A tyrosine, with a second right beside it and a third one helical turn away, gives this site on the DinB-like domain-containing protein its aromatic character. Here a 64-residue minibinder is varied against that site. All structures and outcomes below are predicted by computer, and none is measured in a laboratory.

Target sequence: MLRRPERDEYAAYFDYYMGLVPEGELQTILTQQGERIVALFSSLAPEQIDYRYAPGKWTVKEVLGHLIDAERIMSYRLLRIARGDQTPLVGFDENAFVEHGCFQLRDLSDLLEEYKAVRASTIALVRGISPEAWLRTGLANGNKLSARTLAYVIVGHEAHHTRILKERYLG

Starting binder: GEEEVEETIAETFRKVAEEDIDDEEEIKEVIVEVFSKNGLADVLKNILPVDFVLEIILRPKFSF

The binder's first helix lies against those target tyrosines, Tyr13, Tyr16 and Tyr17. The following loop reaches the target's Tyr53 and Lys57, while the fourth helix and tail extend toward its Glu94 and Asn141. Each trial makes swaps in the incumbent, the best binder so far, and they carry forward only if the variant scores above it.

## Trial 1: Positions 19 and 59

Glu19 to Val with Arg59 to Leu scores far below the starting design. Beforehand, Glu19 grazes the target's Arg168 and Arg59 rests against its Asn141. Both swaps put hydrocarbon beside polar groups, but the variant cannot be placed reliably, so the cause stays uncertain.

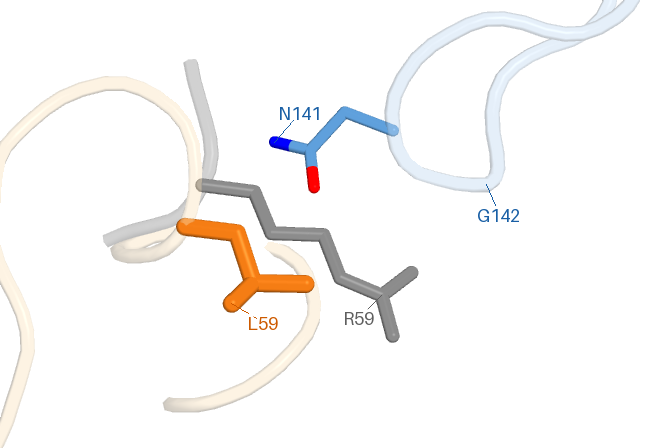
Arg59 to Leu, overlaid on the earlier pose near target Asn141 and Gly142, with the old side chain gray, the new one orange and target residues blue. In every panel, a dashed line is a polar contact in that particular model; the text counts only contacts that most of the models share.

## Trial 2: Positions 10 and 64

Swapping Ala10 to Phe and Phe64 to Val scores far below the incumbent. Little Ala10 sits against the target's Ala12 and Tyr13, where a ring may not fit. The terminal Phe64 contacts target Tyr17, Phe92, Val153 and His157. No dependable pose emerges to show which change matters.

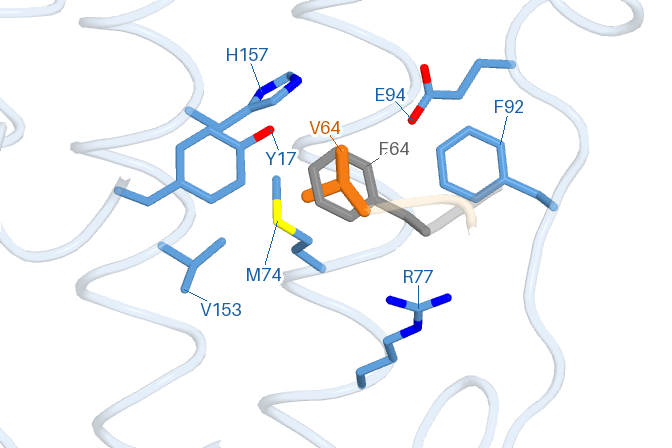
Phe64 to Val, with target residues including Tyr17, Phe92, Val153 and His157.

## Trial 3: Positions 17 and 60

With Ala17 to Met and Pro60 to Gly, the variant scores far above the incumbent and replaces it. Alanine reaches only the target's Tyr16, whereas the long, flexible methionine also reaches its Tyr17 and His160. In the fourth helix, proline's packing against target Tyr13 and Phe14 gives way to a hydrogen bond from the glycine backbone to target Tyr17. Fuller packing and a less constrained backbone may both help, and both swaps carry forward.

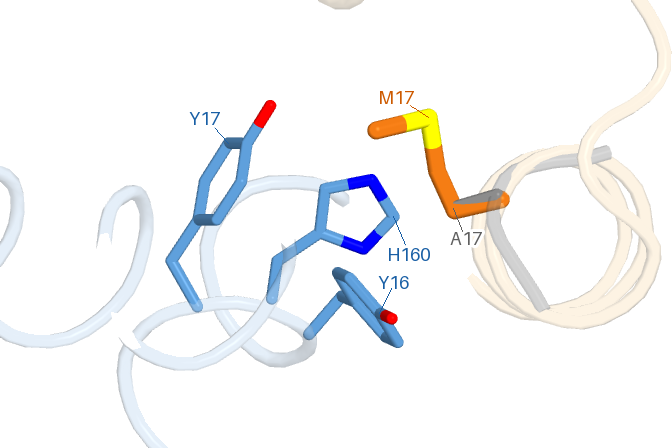
Ala17 to Met beside target Tyr16, Tyr17 and His160.

## Trial 4: Positions 14 and 22

Arg14 to Lys and Asp22 to Thr together score about level with the incumbent. Lysine lies against the target's Tyr16 as arginine does. Threonine replaces a salt bridge to target Lys57 with a hydrogen bond, suggesting that a neutral polar partner suffices.

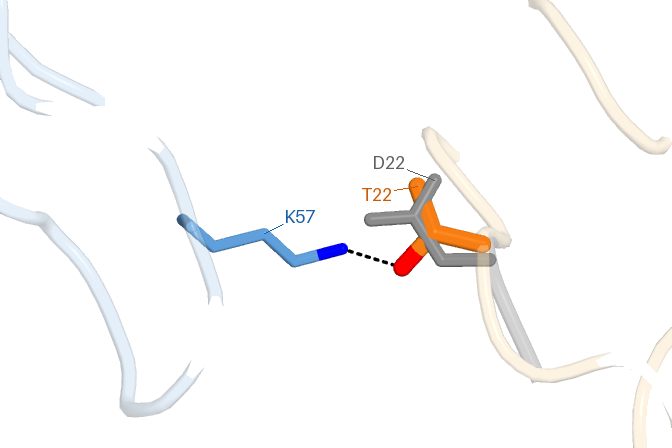
Asp22 to Thr next to target Lys57.

## Trial 5: Positions 7 and 14

The pairing of Glu7 to Gln with Arg14 to Ile scores below the incumbent. Position 7, previously without a steady contact, now brushes the target's Arg7 and Ala12, and Ile14 keeps the contact with target Tyr16. The contacts do not explain the drop, though isoleucine branches close to the backbone and may suit this helix less well.

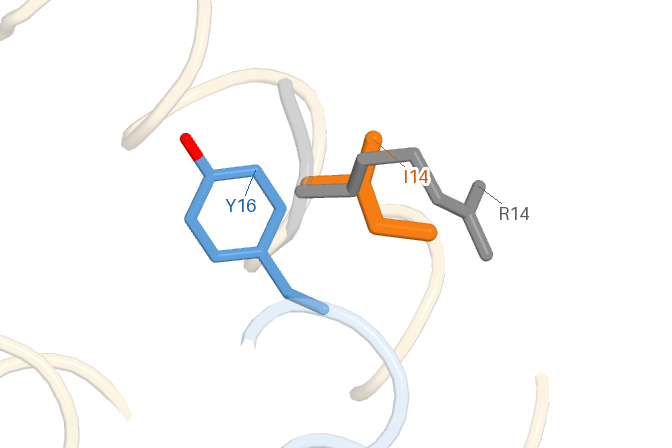
Arg14 to Ile beside target Tyr16.

## Trial 6: Positions 14 and 64

Arg14 to Lys with Phe64 to Tyr scores about the same as the incumbent. Lys14 still meets the target's Tyr16. Tyr64 keeps most of the ring's contacts, losing target Val153 but adding a hydrogen bond to target His157, with no evident net benefit.

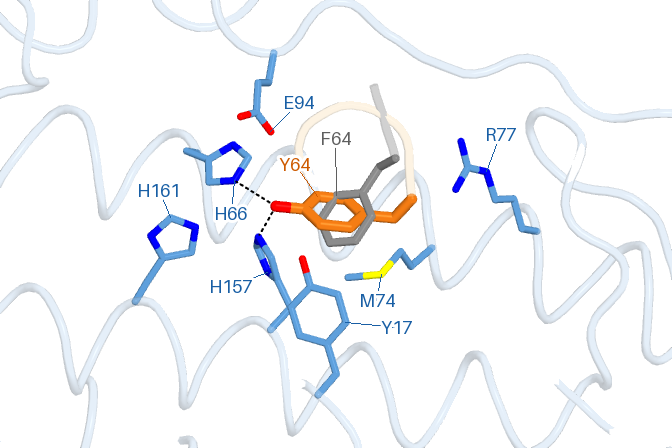
Phe64 to Tyr among target residues including Tyr17, Met74, Arg77 and His157.

## Trial 7: Positions 13 and 19

Changing Phe13 to Leu and Glu19 to Leu scores far below the incumbent. The binder's Phe13 spans the target's Tyr13, Tyr16 and Tyr17, but leucine reaches only Tyr13. Binder Ile56 and Gly60 also lose their tyrosine contacts. Position 19 only skims target Arg168 either way, so the missing ring is the likelier cause.

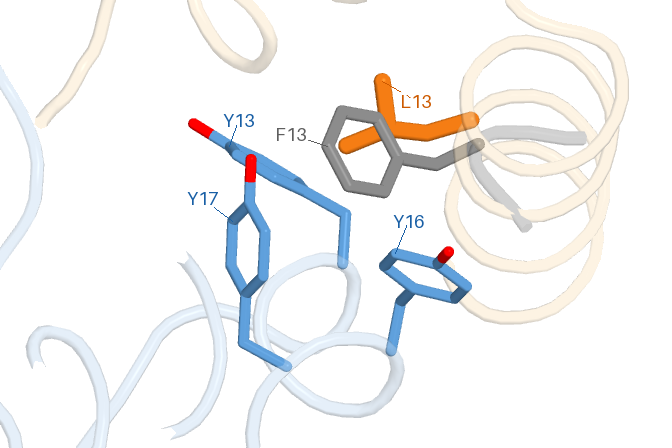
Phe13 to Leu with target Tyr13, Tyr16 and Tyr17.

## Trial 8: Positions 59 and 61

A variant carrying Arg59 to Lys and Lys61 to Val scores on a par with the incumbent. Contact between position 59 and the target's Asn141 thins, and position 61 stays at the fringe of target Glu94. The bond from binder Gly60 to target Tyr17 disappears, which suggests it is dispensable.

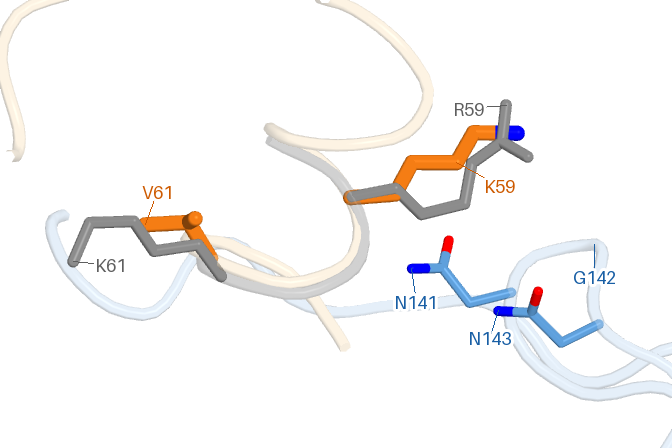
Arg59 to Lys and Lys61 to Val, with target Asn141, Gly142 and Asn143.

## Trial 9: Positions 13 and 17

Phe13 to Trp plus Met17 to Val scores far below the incumbent. The bulkier tryptophan loses the target's Tyr16, and the shorter valine loses its Tyr17. Binder Ile56 and Gly60 give up their tyrosine contacts too. A new backbone hydrogen bond from binder Glu18 to target Arg163 apparently cannot offset the poorer fit.

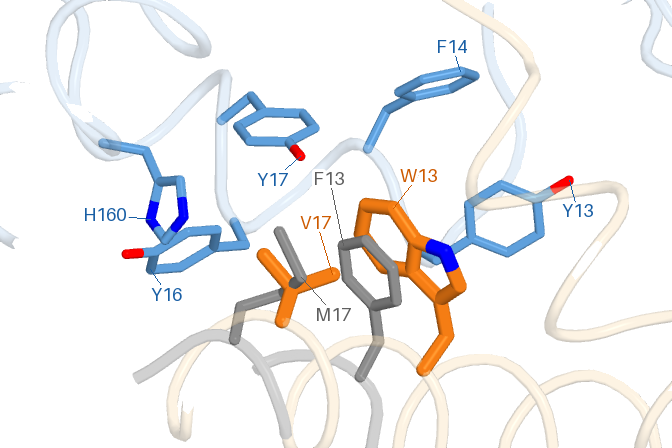
Phe13 to Trp and Met17 to Val near target Tyr13, Tyr16, Tyr17 and His160.

## Trial 10: Positions 10 and 59

With Ala10 to Ile and Arg59 to Phe, the design scores below the incumbent. Ile10 keeps the target's Ala12 but loses its Tyr13. Phe59 adds target Tyr13 and Asn143 to the Asn141 contact, while binder Gly60 loses its hydrogen bond. Extra bulk at either position may disturb the fit around the tyrosines.

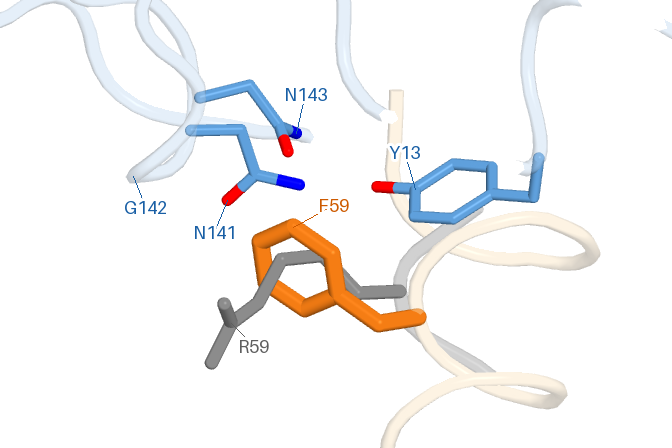
Arg59 to Phe with target Tyr13, Asn141, Gly142 and Asn143.

## Trial 11: Positions 22 and 59

Asp22 to Glu combined with Arg59 to Tyr scores far below the incumbent. Glutamate preserves the salt bridge to the target's Lys57 and adds packing, while tyrosine makes only glancing contact with target Asn141. These small changes hardly explain so large a fall, although every variant that removes the positive charge at 59 fares poorly.

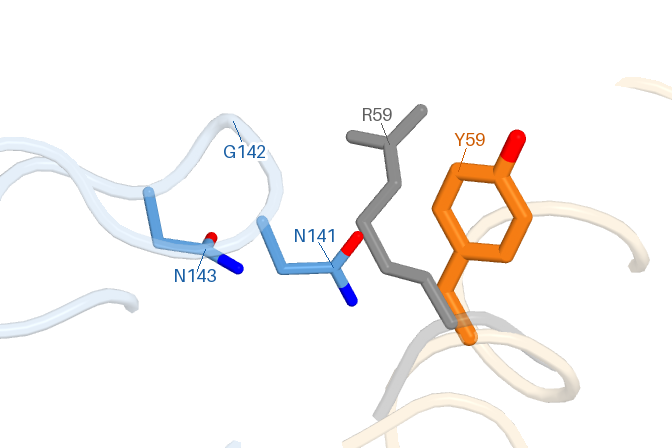
Arg59 to Tyr near target Asn141, Gly142 and Asn143.

## Trial 12: Positions 59 and 64

Swapping Arg59 to Lys and Phe64 to Arg scores roughly even with the incumbent. Lys59 stays against the target's Asn141. Arg64 gives up the ring's packing and a backbone bond to target Arg77, forming backbone hydrogen bonds with target Phe92 and Asn141 instead. The tail seems to have an alternative arrangement of similar worth.

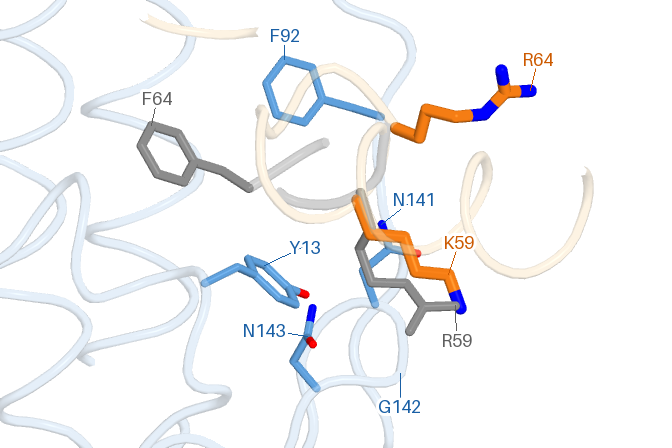
Phe64 to Arg and Arg59 to Lys near target Phe92 and Asn141, with the old binder overlaid on the new pose.

## Trial 13: Positions 13 and 22

Phe13 to Asp with Asp22 to Leu scores far below the incumbent. The variant has no trustworthy placement, so only chemistry offers a reading. A charge replaces the ring among the target's tyrosines, and leucine can offer target Lys57 neither a salt bridge nor a side-chain hydrogen bond.

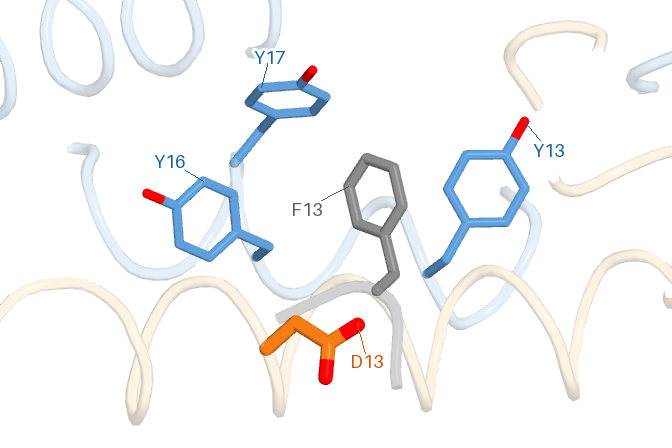
Phe13 to Asp, overlaid on the earlier pose beside target Tyr13, Tyr16 and Tyr17.

## Trial 14: Positions 61 and 62

Together, Lys61 to Val and Phe62 to Gly score about level with the incumbent. Position 61 remains marginal. Phe62's packing and backbone hydrogen bond with the target's Glu94 dwindle to light contact with its Phe92 and Glu94, so this ring appears optional in the present design.

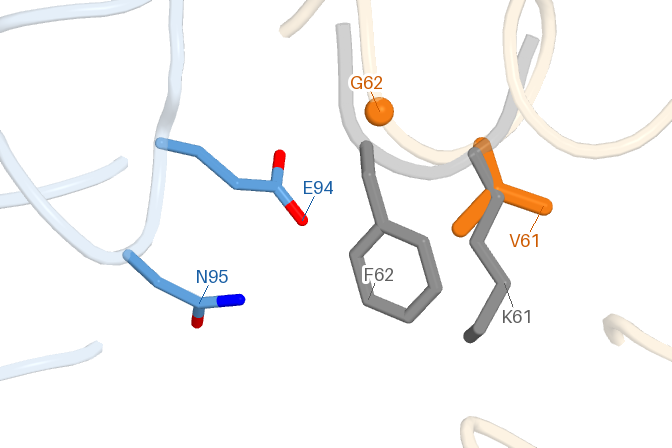
Phe62 to Gly and Lys61 to Val near target Glu94 and Asn95.

## Trial 15: Positions 18 and 61

The variant with Glu18 to Asp and Lys61 to Leu scores below the incumbent. Asp18 keeps a backbone bond to the target's Arg168 and gains a salt bridge to its Arg163. Leu61 still grazes target Glu94, and binder Ser63 gains packing against target Asn141. The contacts leave the decline unexplained; aspartate's weaker preference for helices is one possibility.

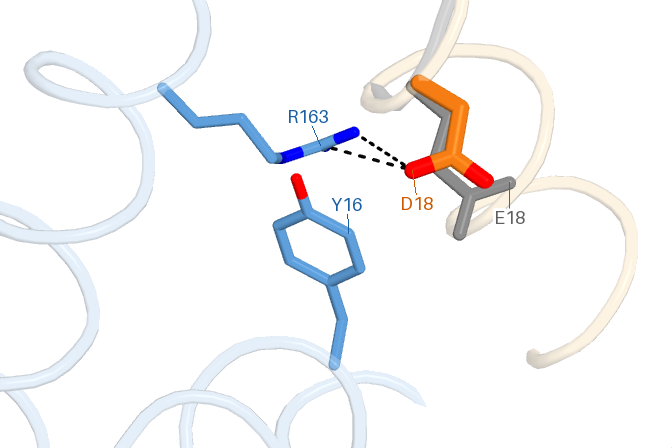
Glu18 to Asp with target Tyr16 and Arg163.

## Trial 16: Positions 13 and 64

Phe13 to Val alongside Phe64 to Tyr scores far below the incumbent. Of the target's three tyrosines, valine retains only Tyr13. The pose shifts, binder Ala10 and Gly60 lose tyrosine contacts, and Tyr64 hydrogen-bonds to target His66 and His157. Because Tyr64 is tolerated in trial 6, suspicion falls on the small valine.

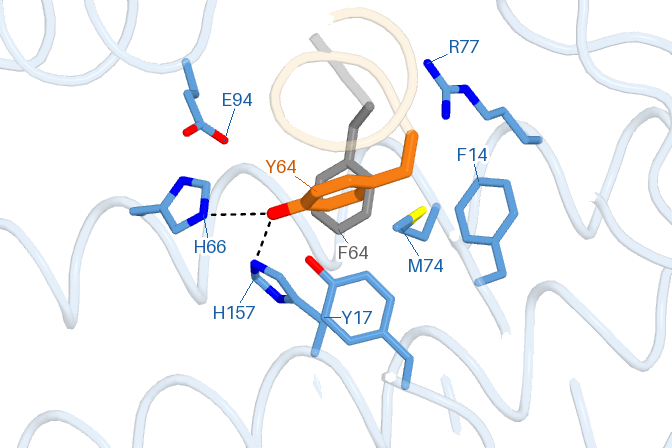
Phe64 to Tyr among target residues including His66, Arg77 and His157.

## Trial 17: Positions 6 and 62

Changing Glu6 to Met and Phe62 to Asn scores much like the incumbent. Either residue at 6 only brushes the target's Ala12. Asn62 stays against target Glu94 without the backbone hydrogen bond, another sign of a tolerant tail.

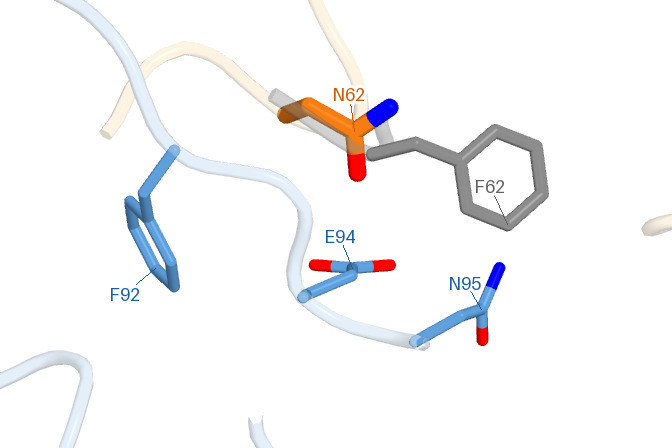
Phe62 to Asn beside target Phe92, Glu94 and Asn95.

## Trial 18: Positions 7 and 14

Glu7 to Gln with Arg14 to Ala scores above the incumbent, and both swaps carry forward. Gln7 gains faint contact with the target's Arg7 and Ala12, while Ala14 nearly lets go of target Tyr16. This variant differs from that of trial 5 only at 14, so alanine is favored over isoleucine there. Its strong helix preference is a plausible reason, though Gln7's share of the gain is unknown.

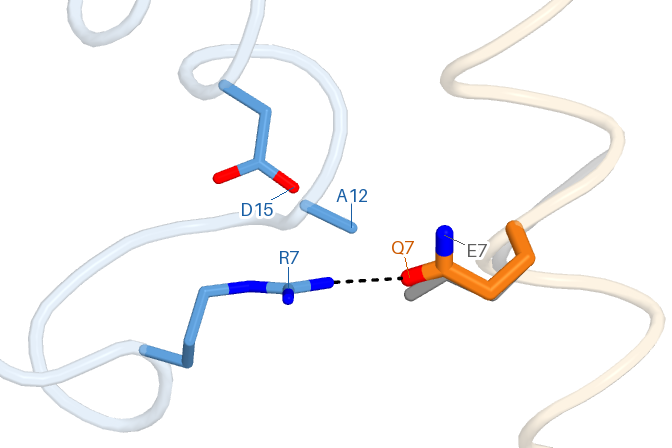
Glu7 to Gln near target Arg7, Ala12 and Asp15.

## Trial 19: Positions 22 and 64

With Asp22 to Thr and Phe64 to Arg, the variant scores above the incumbent and takes its place. Thr22 trades the salt bridge with target Lys57 for a hydrogen bond, and Arg64 trades ring packing for backbone bonds to target Phe92 and Asn141. Binder Lys61 now forms a salt bridge with target Glu94, and binder Phe62 settles against target Met74 and Phe92. Both swaps appear earlier in pairs that score level, so the gain may depend on their combination or on the updated incumbent.

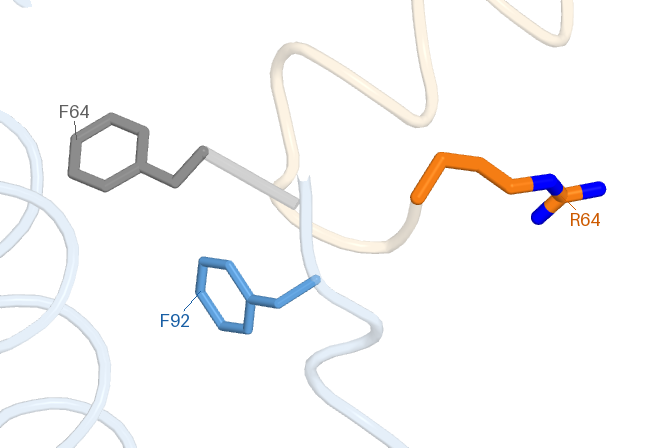
Phe64 to Arg beside target Phe92, with the old binder overlaid on the new pose.

## The resulting design

The best design overall comes from trial 19 and scores far above the start, with a confidently predicted interface. It carries Gln7, Ala14, Met17, Thr22, Gly60 and Arg64.

Final binder: GEEEVEQTIAETFAKVMEEDITDEEEIKEVIVEVFSKNGLADVLKNILPVDFVLEIILRGKFSR

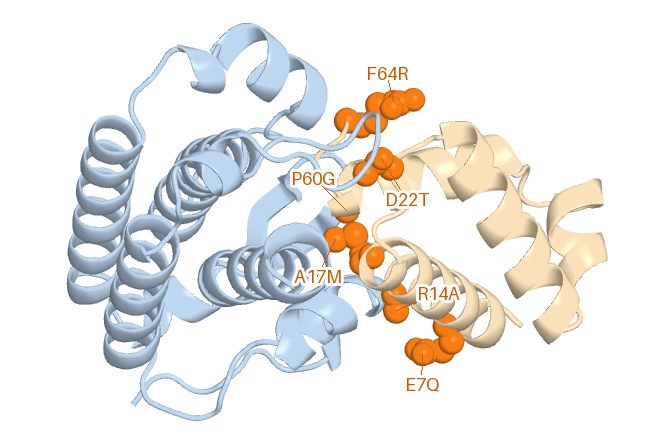
The final complex, with the target pale blue, the binder pale orange and side chains that differ from the start as orange spheres.

## What this target wants

The predictions favor a binder helix that covers the target's tyrosines with phenylalanine at 13 and a long, flexible hydrophobic residue such as methionine at 17, supported by alanines at 10 and 14, Ile56 and Gly60. In the loop, binder Asp20 engages target Tyr53 and Lys57, though no swap tests it, and position 22 suits a polar partner for that lysine. Arginine or lysine is favored at 59. The tail is more permissive, with the best design using Lys61 for a salt bridge, Phe62 for packing and Arg64 for backbone hydrogen bonds.

The predictions disfavor smaller, larger or charged replacements for Phe13, bulk at 10, isoleucine at 14, valine at 17 and uncharged, hydrophobic or aromatic residues at 59. Most of these cautions are inferred from paired swaps, and added contacts alone do not guarantee stronger predicted binding.